Client: The target is a DUF3710 domain-containing protein from Actinomycetes: MAFGIRKSTGDKIGEPAMEPTAGPVVEPASEEDVEGPFDIDDFDDPEVAAQGRLDLGSVLVPLPAAGQVQVELNEAGVPSAVWVVTPNGRFTIAAYAAPKSAGLWREVAGELADSLRKDGAAVTVQDGPWGREVVGTATGVVRFIGVDGYRWMIRCVVNGVAESIDALTAEAREALRDTVVRRGDTPLPVRTPLAVQLPEPMAAQLRAAAAAQQGQQPDQQQPPPPPPQPTARRSAQGSAMQQLRTITGG

The starting design is a 69-residue minibinder: QEDEEERRLRRWLRFLLRPPEPIQERIVEVEVGGVTITVTEQRYVDEDDGDSIRLFEIQYHPSDDSSSQ

Folding the sequences together gives this model.
């Protein structure tokens, strides 16, 4: 509760230690167990931080053991965002290099609000559990939730439709409360996005899909078209008896 | 503030705020670790600058055949 105005209990005290101030850390205990996002360097054992979370390199996001994600690629073909998909819409959690002290999110939120207004969205700024939230509304809804941390800033983006955005926001906030940030020690300019890395099983899916789709593109180096079919009989009743067709590939 | 960075941000915001229909959707079966998996690629084009956004929908599930070893 480092942000409670109650910290200014005014230590101009004259009272002896008899004020039963909770001064003796009587119950600081709930502070560390309450909610994230967390810094991985605050874990005694980093393997605990990875349990129950999808490790995306710079962030470890709590997800069920199975589910669906959308992976967004940047112009270089590199993963830039991983969207958690739920029945209520989608959200993504990303981290950025930031100063040691808080304050970056407030600046970024103002800039996001301005950009949303330039595209004609209705913009609302609200207070959330970690600070300001920016909501843009048009046909769809986007909500930005930011969290300042030590040398990092989270930006969570919640995207859906008006009918389900409140439920989706609750899901995203629940995920944020259990998200872990892996900032690392590499010096980076402030606001630099921290790298997104997919676990190898997911990265393999992406690579295989990219390779297969490239082979399916309309190509310009066509071999001669197949001749009009001679009497080549389709011995594969493969459409109805898939076994043969599946074996011949296809 | 850089004009190119702001234009990319605004294109991305338009995609979220006014989700277009994908101009292309491809469903591909791929083999990963001996398992056949369906992956869907959706491609979107921004009407203002012609750049595209690519999303890959993949199923996340635990696979014990870790080829990352």
């Amino acid at each position: 509760m480092a942000f409670g105005i109650r910290k200014s209990t005014g230590d101009k005290i004259g009272e002896p230690a008899m004020e039963p101030t909770a001064g003796p850390v009587v119950e600081p205990a709930s502070e560390e167990d309450v909610e994230g996002p967390f810094d991985i360097d605050d874990f005694d054992d980093p393997e605990v931080a990875a349990q129950g979370r999808l490790d995306l390199g710079s962030v470890l996001v709590p997800l069920p053991a199975a589910g669906q994600v959308q992976v967004e690629l940047n112009e270089a073909g590199v993963p830039s965002a991983v969207w958690v998909v739920t029945p209520n819409g989608r959200f993504t959690i990303a981290a950025y290099a930031a100063p040691k002290s808080a304050g970056l999110w407030r600046e970024v939120a103002g800039e996001l609000a301005d950009s949303l207004r330039k595209d004609g969205a209705a913009v609302t700024v609200q207070d959330g559990p970690w600070g300001r939230e920016v909501v843009g509304t048009a046909t769809g809804v986007v909500r930005f939730i930011g969290v300042d941390g030590y040398r990092w800033m989270i930006r969570c983006v919640v995207n859906g439709v008006a009918e389900s955005i409140d439920a989706l926001t609750a899901e995203a906030r629940e995920a944020l409360r259990d998200t872990v940030v892996r900032r690392g020690d590499t010096p980076l300019p402030v606001r630099t996005p921290l790298a997104v890395q997919l676990p190898e099983p997911m990265a393999a899916q992406l690579r295989a899909a990219a390779a297969a789709q490239q082979g399916q593109q309309p190509d310009q180096q066509q071999p001669p078209p197949p001749p009009p079919q001679p009497t080549a009989r389709r011995s594969a009743q493969g459409s109805a008896m898939q076994q043969l067709r599946t074996i011949t590939g296809g | 503030q850089e004009d190119e960075e702001e234009r990319r941000l605004r294109r991305w915001l338009r995609f979220l705020l006014r989700p277009p229909e994908p101009i292309q959707e491809r469903i591909v079966e791929v083999e990963v670790g001996g398992v056949t998996i369906t992956v869907t690629e959706q491609r979107y084009v921004d009407e203002d600058d012609g750049d595209s956004i690519r999303l890959f929908e993949i199923q996340y599930h635990p696979s014990d055949d870790s080829s990352s070893q």

How does it sit?

Consultant: Its helix lies against target residues including Trp83, Leu116 and Val142, with salt bridges nearby. Its third strand pairs with the target's backbone from Gly67 to Leu73, and its sheet rests against the target helix bearing Gln205 and Ala209. All structures and binding outcomes here are computed, and none has been measured.

Client: Each step swaps one binder residue in the running best. Take Leu55→Asn, in the third strand, where the leucine rests on target Glu72. What is the predicted consequence for engagement?

Consultant: Probably weaker engagement. Asn55 only brushes Glu72 and its neighbours, and the binder's helix loses some packing as the pose shifts. Leucine likely covers the glutamate's carbon stem better than a polar amide does.

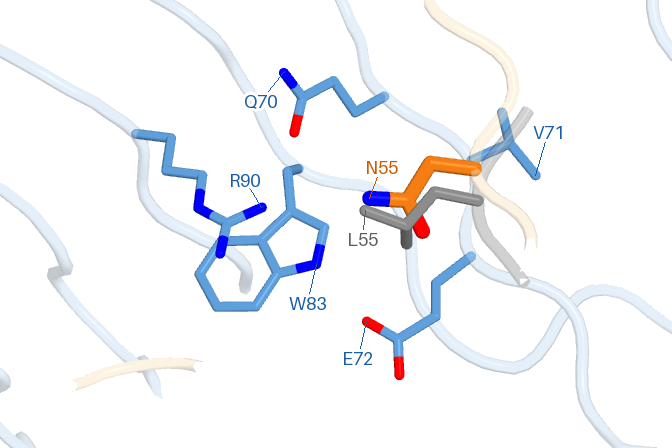
Leu55→Asn near target Gln70, Glu72 and Arg90, with the old side chain gray, the new one orange and target residues blue. Throughout, dashed lines are the polar contacts of just the one model drawn; a bond that most other predictions lack is treated as absent in the text.

Client: Helix residue Leu17 nestles among target Leu116, Ala121, Ala138 and Val142, and its backbone hydrogen-bonds to Thr139 and Gly140. What is the impact of Leu17→Ser?

Consultant: Predicted binding strength falls sharply. The binder adopts a different pose, with Ser17 just grazing target Arg90. A small polar side chain presumably cannot fill the greasy pocket that anchors the helix.

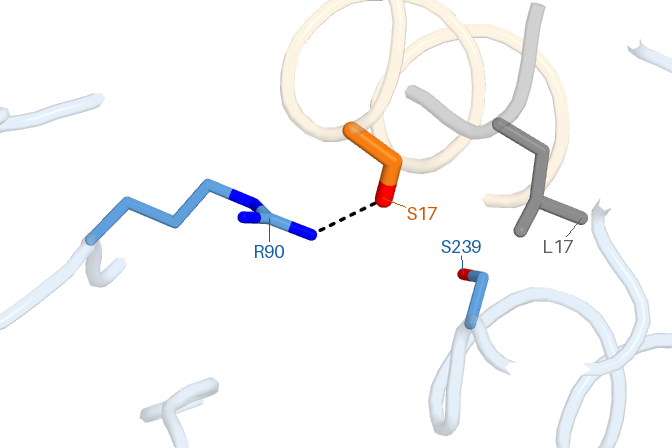
Leu17→Ser near target Arg90 and Ser239, with the old binder laid onto the new pose.

Client: Third-strand Tyr60 lies against target Leu54, Leu63, Pro64 and Met202, and pairs with Gly67's backbone. Does Tyr60→Val hurt?

Consultant: Yes, it is predicted to hurt badly. Val60 makes only glancing contact with target Val69, and the backbone pairing goes. Valine suits strands, but seems too short to replace the ring.

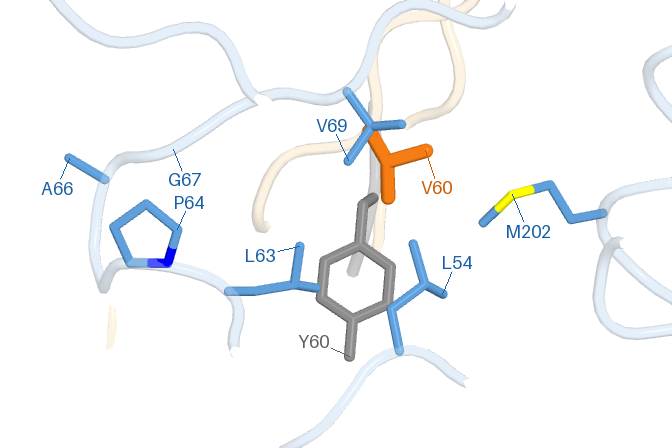
Tyr60→Val among target Leu54, Leu63, Pro64, Gly67, Val69 and Met202.

Client: Next door, Gln59 lightly touches target Gly67, Gln68 and Gln205. Is binding impaired by Gln59→Thr?

Consultant: Yes, in the prediction. Thr59 still skims Gly67 and Gln68, but binder Arg11 loses its salt bridge to target Glu75, and binder Ile58 leaves target Met202. The local contacts explain little, so the shifted pose may be responsible.

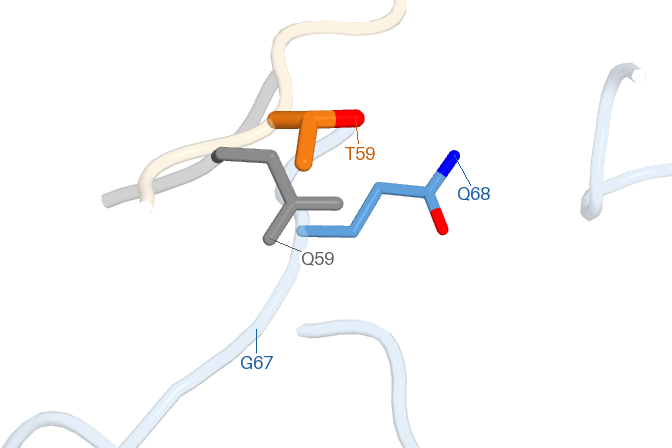
Gln59→Thr beside target Gly67 and Gln68.

Client: At the helix's end, Arg18 hydrogen-bonds to target Asp119's backbone and leans on Ala138. True or false: Arg18→Leu strengthens binding.

Consultant: False; modelled binding gets weaker. Leu18 hardly reaches target Ala138 and Thr139. Its side chain cannot donate the hydrogen bond, which plausibly helps seat the helix.

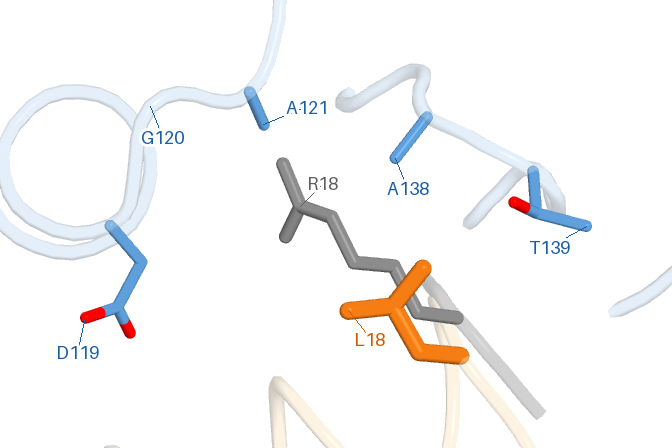
Arg18→Leu near target Asp119, Ala138 and Thr139.

Client: Early in the helix, Glu6 forms a salt bridge with target Lys118. What would you predict for Glu6→Leu?

Consultant: Probably no change in engagement. The bridge disappears and Leu6 merely grazes target Ser115. Salt bridges at an interface's edge often contribute little, because water competes for both charges.

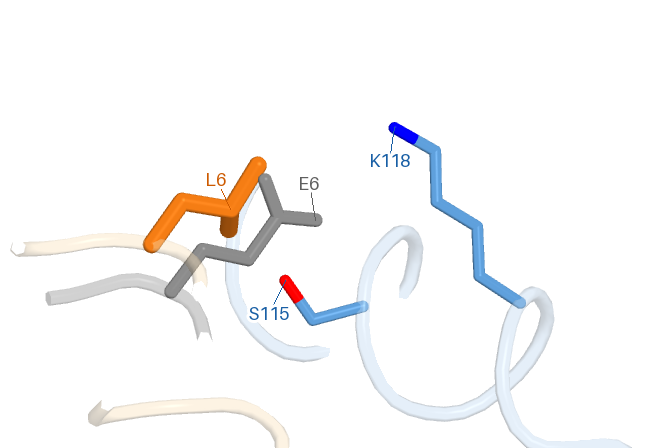
Glu6→Leu near target Ser115 and Lys118.

Client: One turn along, Leu9 sits against target Leu112. How does Leu9→Tyr affect binding strength?

Consultant: Predicted strength is essentially unaffected. Tyr9 also rests on Leu112, although binder Glu6 and Arg10 give up some contacts around target Lys118. There appears to be room for a ring, but no net reward.

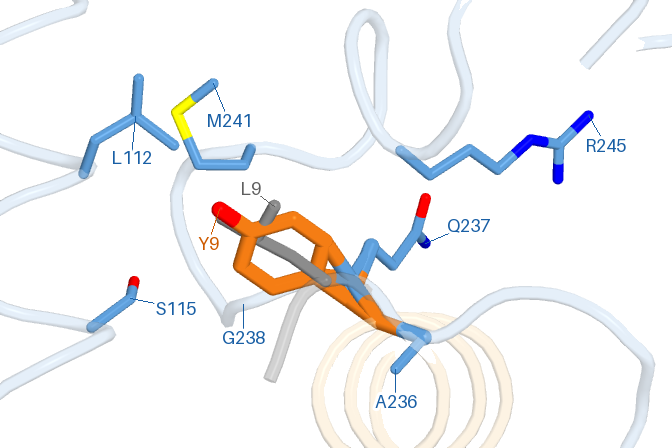
Leu9→Tyr near target Leu112, Ser115 and Met241.

Client: Helix residue Leu16 contacts target Trp83, Val142 and Asn159, with a backbone hydrogen bond to the last. Does Leu16→Ile hurt?

Consultant: Yes, it hurts computed binding. Ile16 keeps Trp83, Val142 and the hydrogen bond but stops packing against Asn159, while binder Trp12, Phe15 and Leu17 each lose some contact. Branching nearer the backbone probably disturbs the helix's fit.

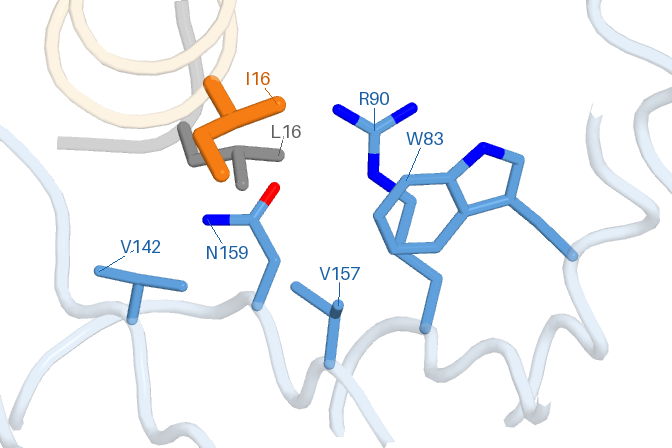
Leu16→Ile among target Trp83, Val142 and Asn159.

Client: In the first strand, Val32 rests on target Ala204 and Gln205. Is binding impaired by Val32→Glu?

Consultant: Not at all; it is predicted to be enhanced, and this becomes the running best. Glu32 only brushes Gln205. The pose shifts, bringing binder Val28 onto target Ala209 and binder Glu57 and Gln59 onto target Gln68, while other packing is lost. Glutamate may suit this edge, but the contacts give no clear explanation.

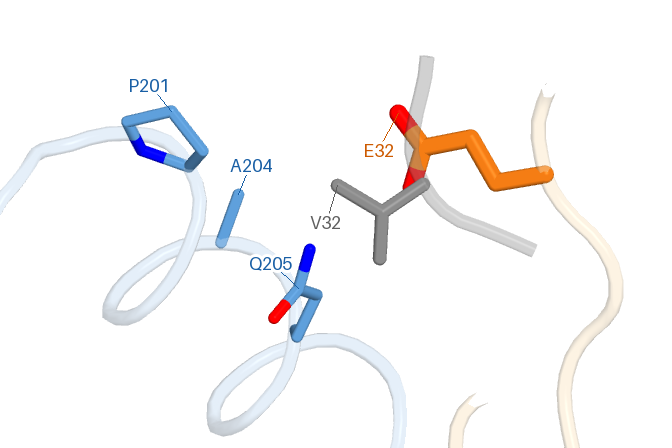
Val32→Glu near target Pro201, Ala204 and Gln205.

Client: With Glu32 carried forward, consider helix residue Leu13, which touches target Ser115, Leu116 and Phe144. True or false: Leu13→Ile strengthens binding.

Consultant: False; expected binding gets weaker. Ile13 retains Ser115 and Leu116 but misses Phe144. As at binder position 16, shape seems to matter as well as greasiness.

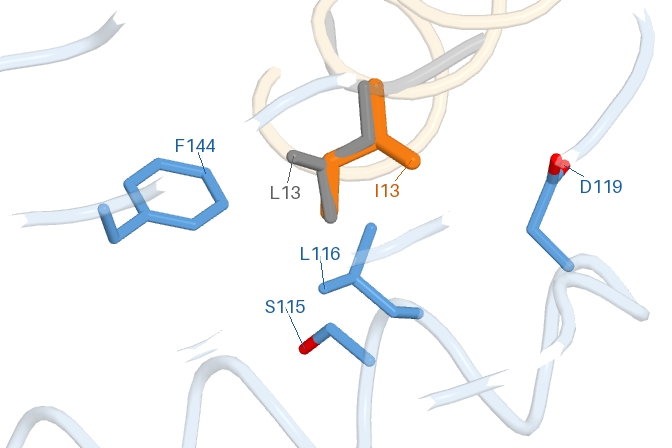
Leu13→Ile among target Ser115, Leu116 and Phe144.

Client: In the loop after the helix, Pro19 just grazes target Gly140. What is the predicted consequence of Pro19→Met?

Consultant: Probably stronger engagement, so Met19 joins Glu32 in the running best. It lies against target Gly140 and Gly160, while binder Arg14 and Leu16 gain packing on target Asp119 and Val142, respectively. Glycines leave backbone exposed, which a long, flexible side chain can likely cover. Removing proline may also let the loop relax.

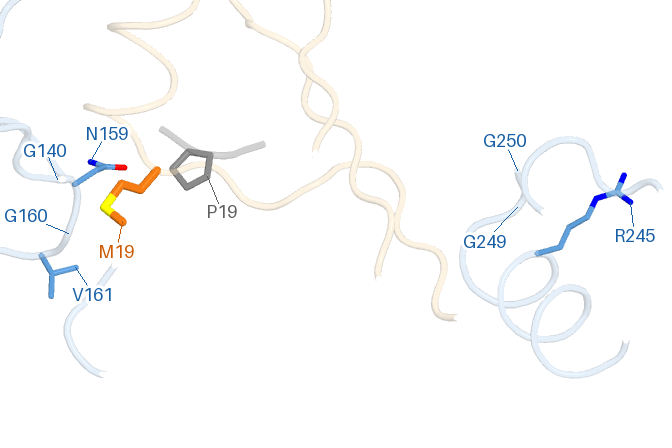
Pro19→Met near target Gly140, Gly160 and Val161.

Client: In this running best, Leu9 only skims target Leu112 and Ser115. What is the impact of Leu9→Glu?

Consultant: Modelled binding strength is about the same. Glu9 forms a salt bridge with target Arg155, while binder Phe56 slips off target Ala209. With leucine, tyrosine and glutamate all tolerated, this position looks peripheral. Leu9 stays.

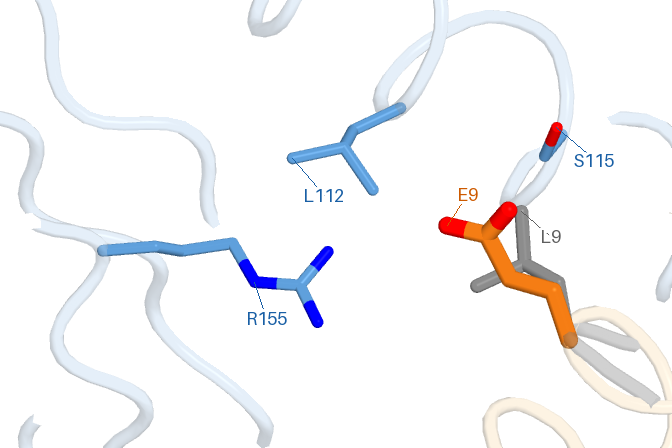
Leu9→Glu near target Leu112, Ser115 and Arg155.

Client: Third-strand Glu57 lies against target Gln68 and Gln70, hydrogen-bonding to Gln68. Does Glu57→Thr hurt?

Consultant: No, predicted binding is essentially unchanged. Thr57 touches both glutamines and hydrogen-bonds to Gln70 instead. One polar contact apparently substitutes for another, and the swap is not kept.

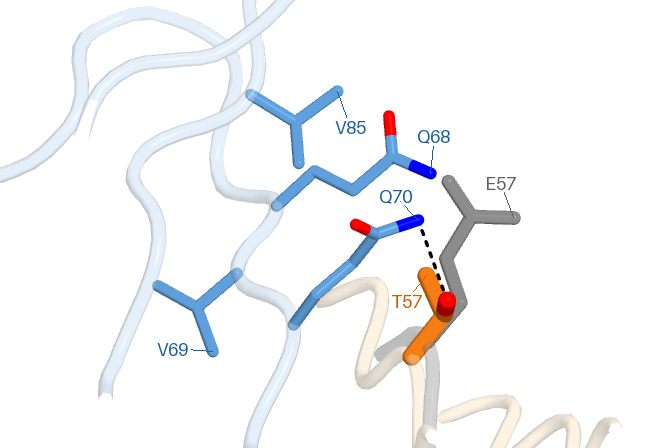
Glu57→Thr beside target Gln68 and Gln70.

Client: First-strand Gln24 has no lasting contact with the target. Is binding impaired by Gln24→Glu?

Consultant: No, it is expected to be preserved. Glu24 also stays clear of the target, so its charge probably has little to act on.

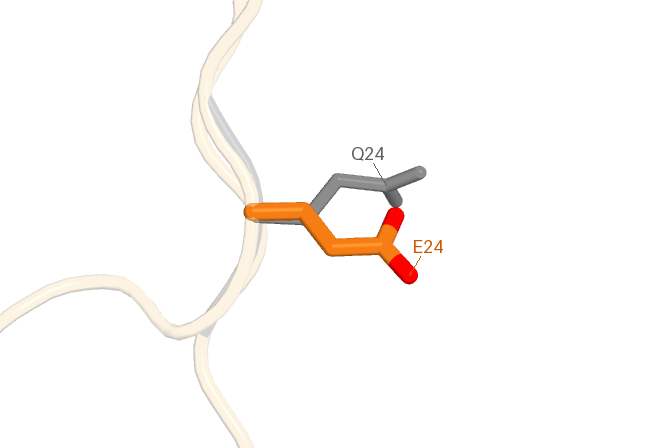
Gln24→Glu, with the old binder laid onto the new pose and no target residue close enough to draw.

Client: Glu31, in the same strand, also lacks a steady partner on the target. True or false: Glu31→Gln strengthens binding.

Consultant: False; computed binding is essentially unchanged. Gln31 remains off the interface, suggesting that the charge is dispensable.

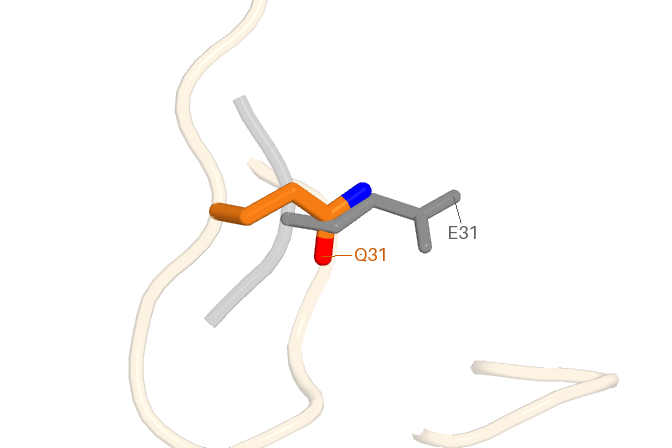
Glu31→Gln, with the old binder laid onto the new pose and no target residue near enough to show.

Client: And what do you predict for Glu31→Ala, shortening that same unengaged side chain?

Consultant: Probably no change in engagement. Ala31 finds no partner either. Binder Val28 gains contact with target Gln213, and binder Phe56 loses target Ala209. Neither length nor charge seems important here.

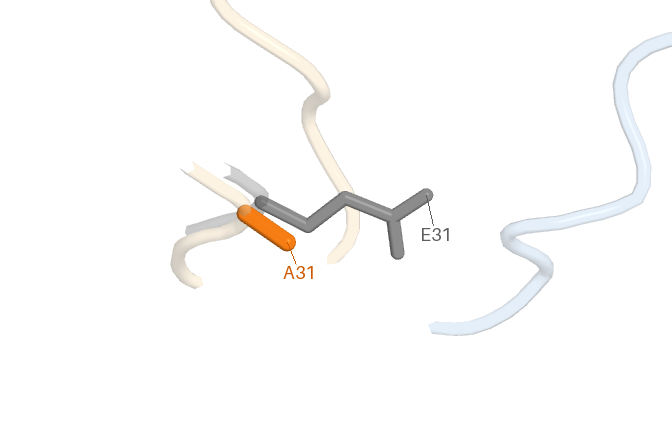
Glu31→Ala, with the old binder laid onto the new pose and no target residue within drawing range.

Client: Which design comes out best overall?

Consultant: The one carrying Val32→Glu and Pro19→Met, which is predicted to bind better than the start, with a confidently modelled interface.

Its sequence is: QEDEEERRLRRWLRFLLRMPEPIQERIVEVEEGGVTITVTEQRYVDEDDGDSIRLFEIQYHPSDDSSSQ

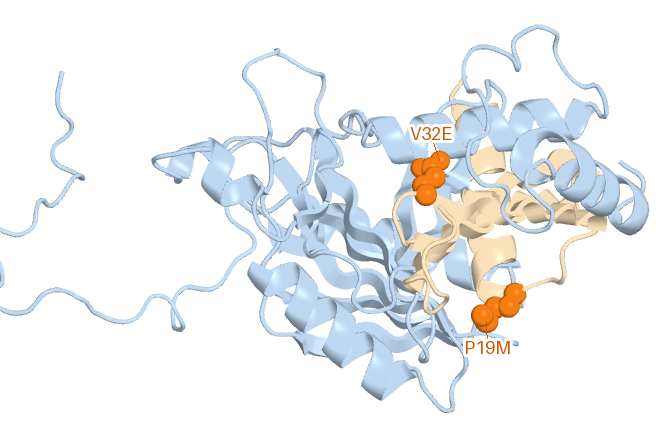
The whole final complex, with the target pale blue, the binder pale orange and the side chains at Val32→Glu and Pro19→Met as orange spheres.

Client: So what does this target want from a binder?

Consultant: The predictions favor a helix with well-fitted leucines: binder Leu13 against target Phe144, Leu16 against Trp83 and Val142, and Leu17 in the pocket by Leu116 and Ala138. Binder Trp12 packs alongside, though no swap tests it. Just beyond the helix, they favor methionine at 19, covering target Gly140 and Gly160.

They also favor a strand paired with the target's Gly67 to Leu73 stretch, carrying leucine at binder position 55, glutamine at 59 and a large side chain such as tyrosine at 60. In the best design, Tyr60 keeps its backbone pairing but packs against and hydrogen-bonds to target Gln205. Glutamate is preferred to valine at binder position 32, for unclear reasons, while positions 6, 9, 24, 31 and 57 tolerate the swaps tried.

The predictions argue most strongly against shrinking binder Leu17 or Tyr60. They also discourage isoleucine at 13 or 16, leucine for Arg18, asparagine at 55 and threonine at 59.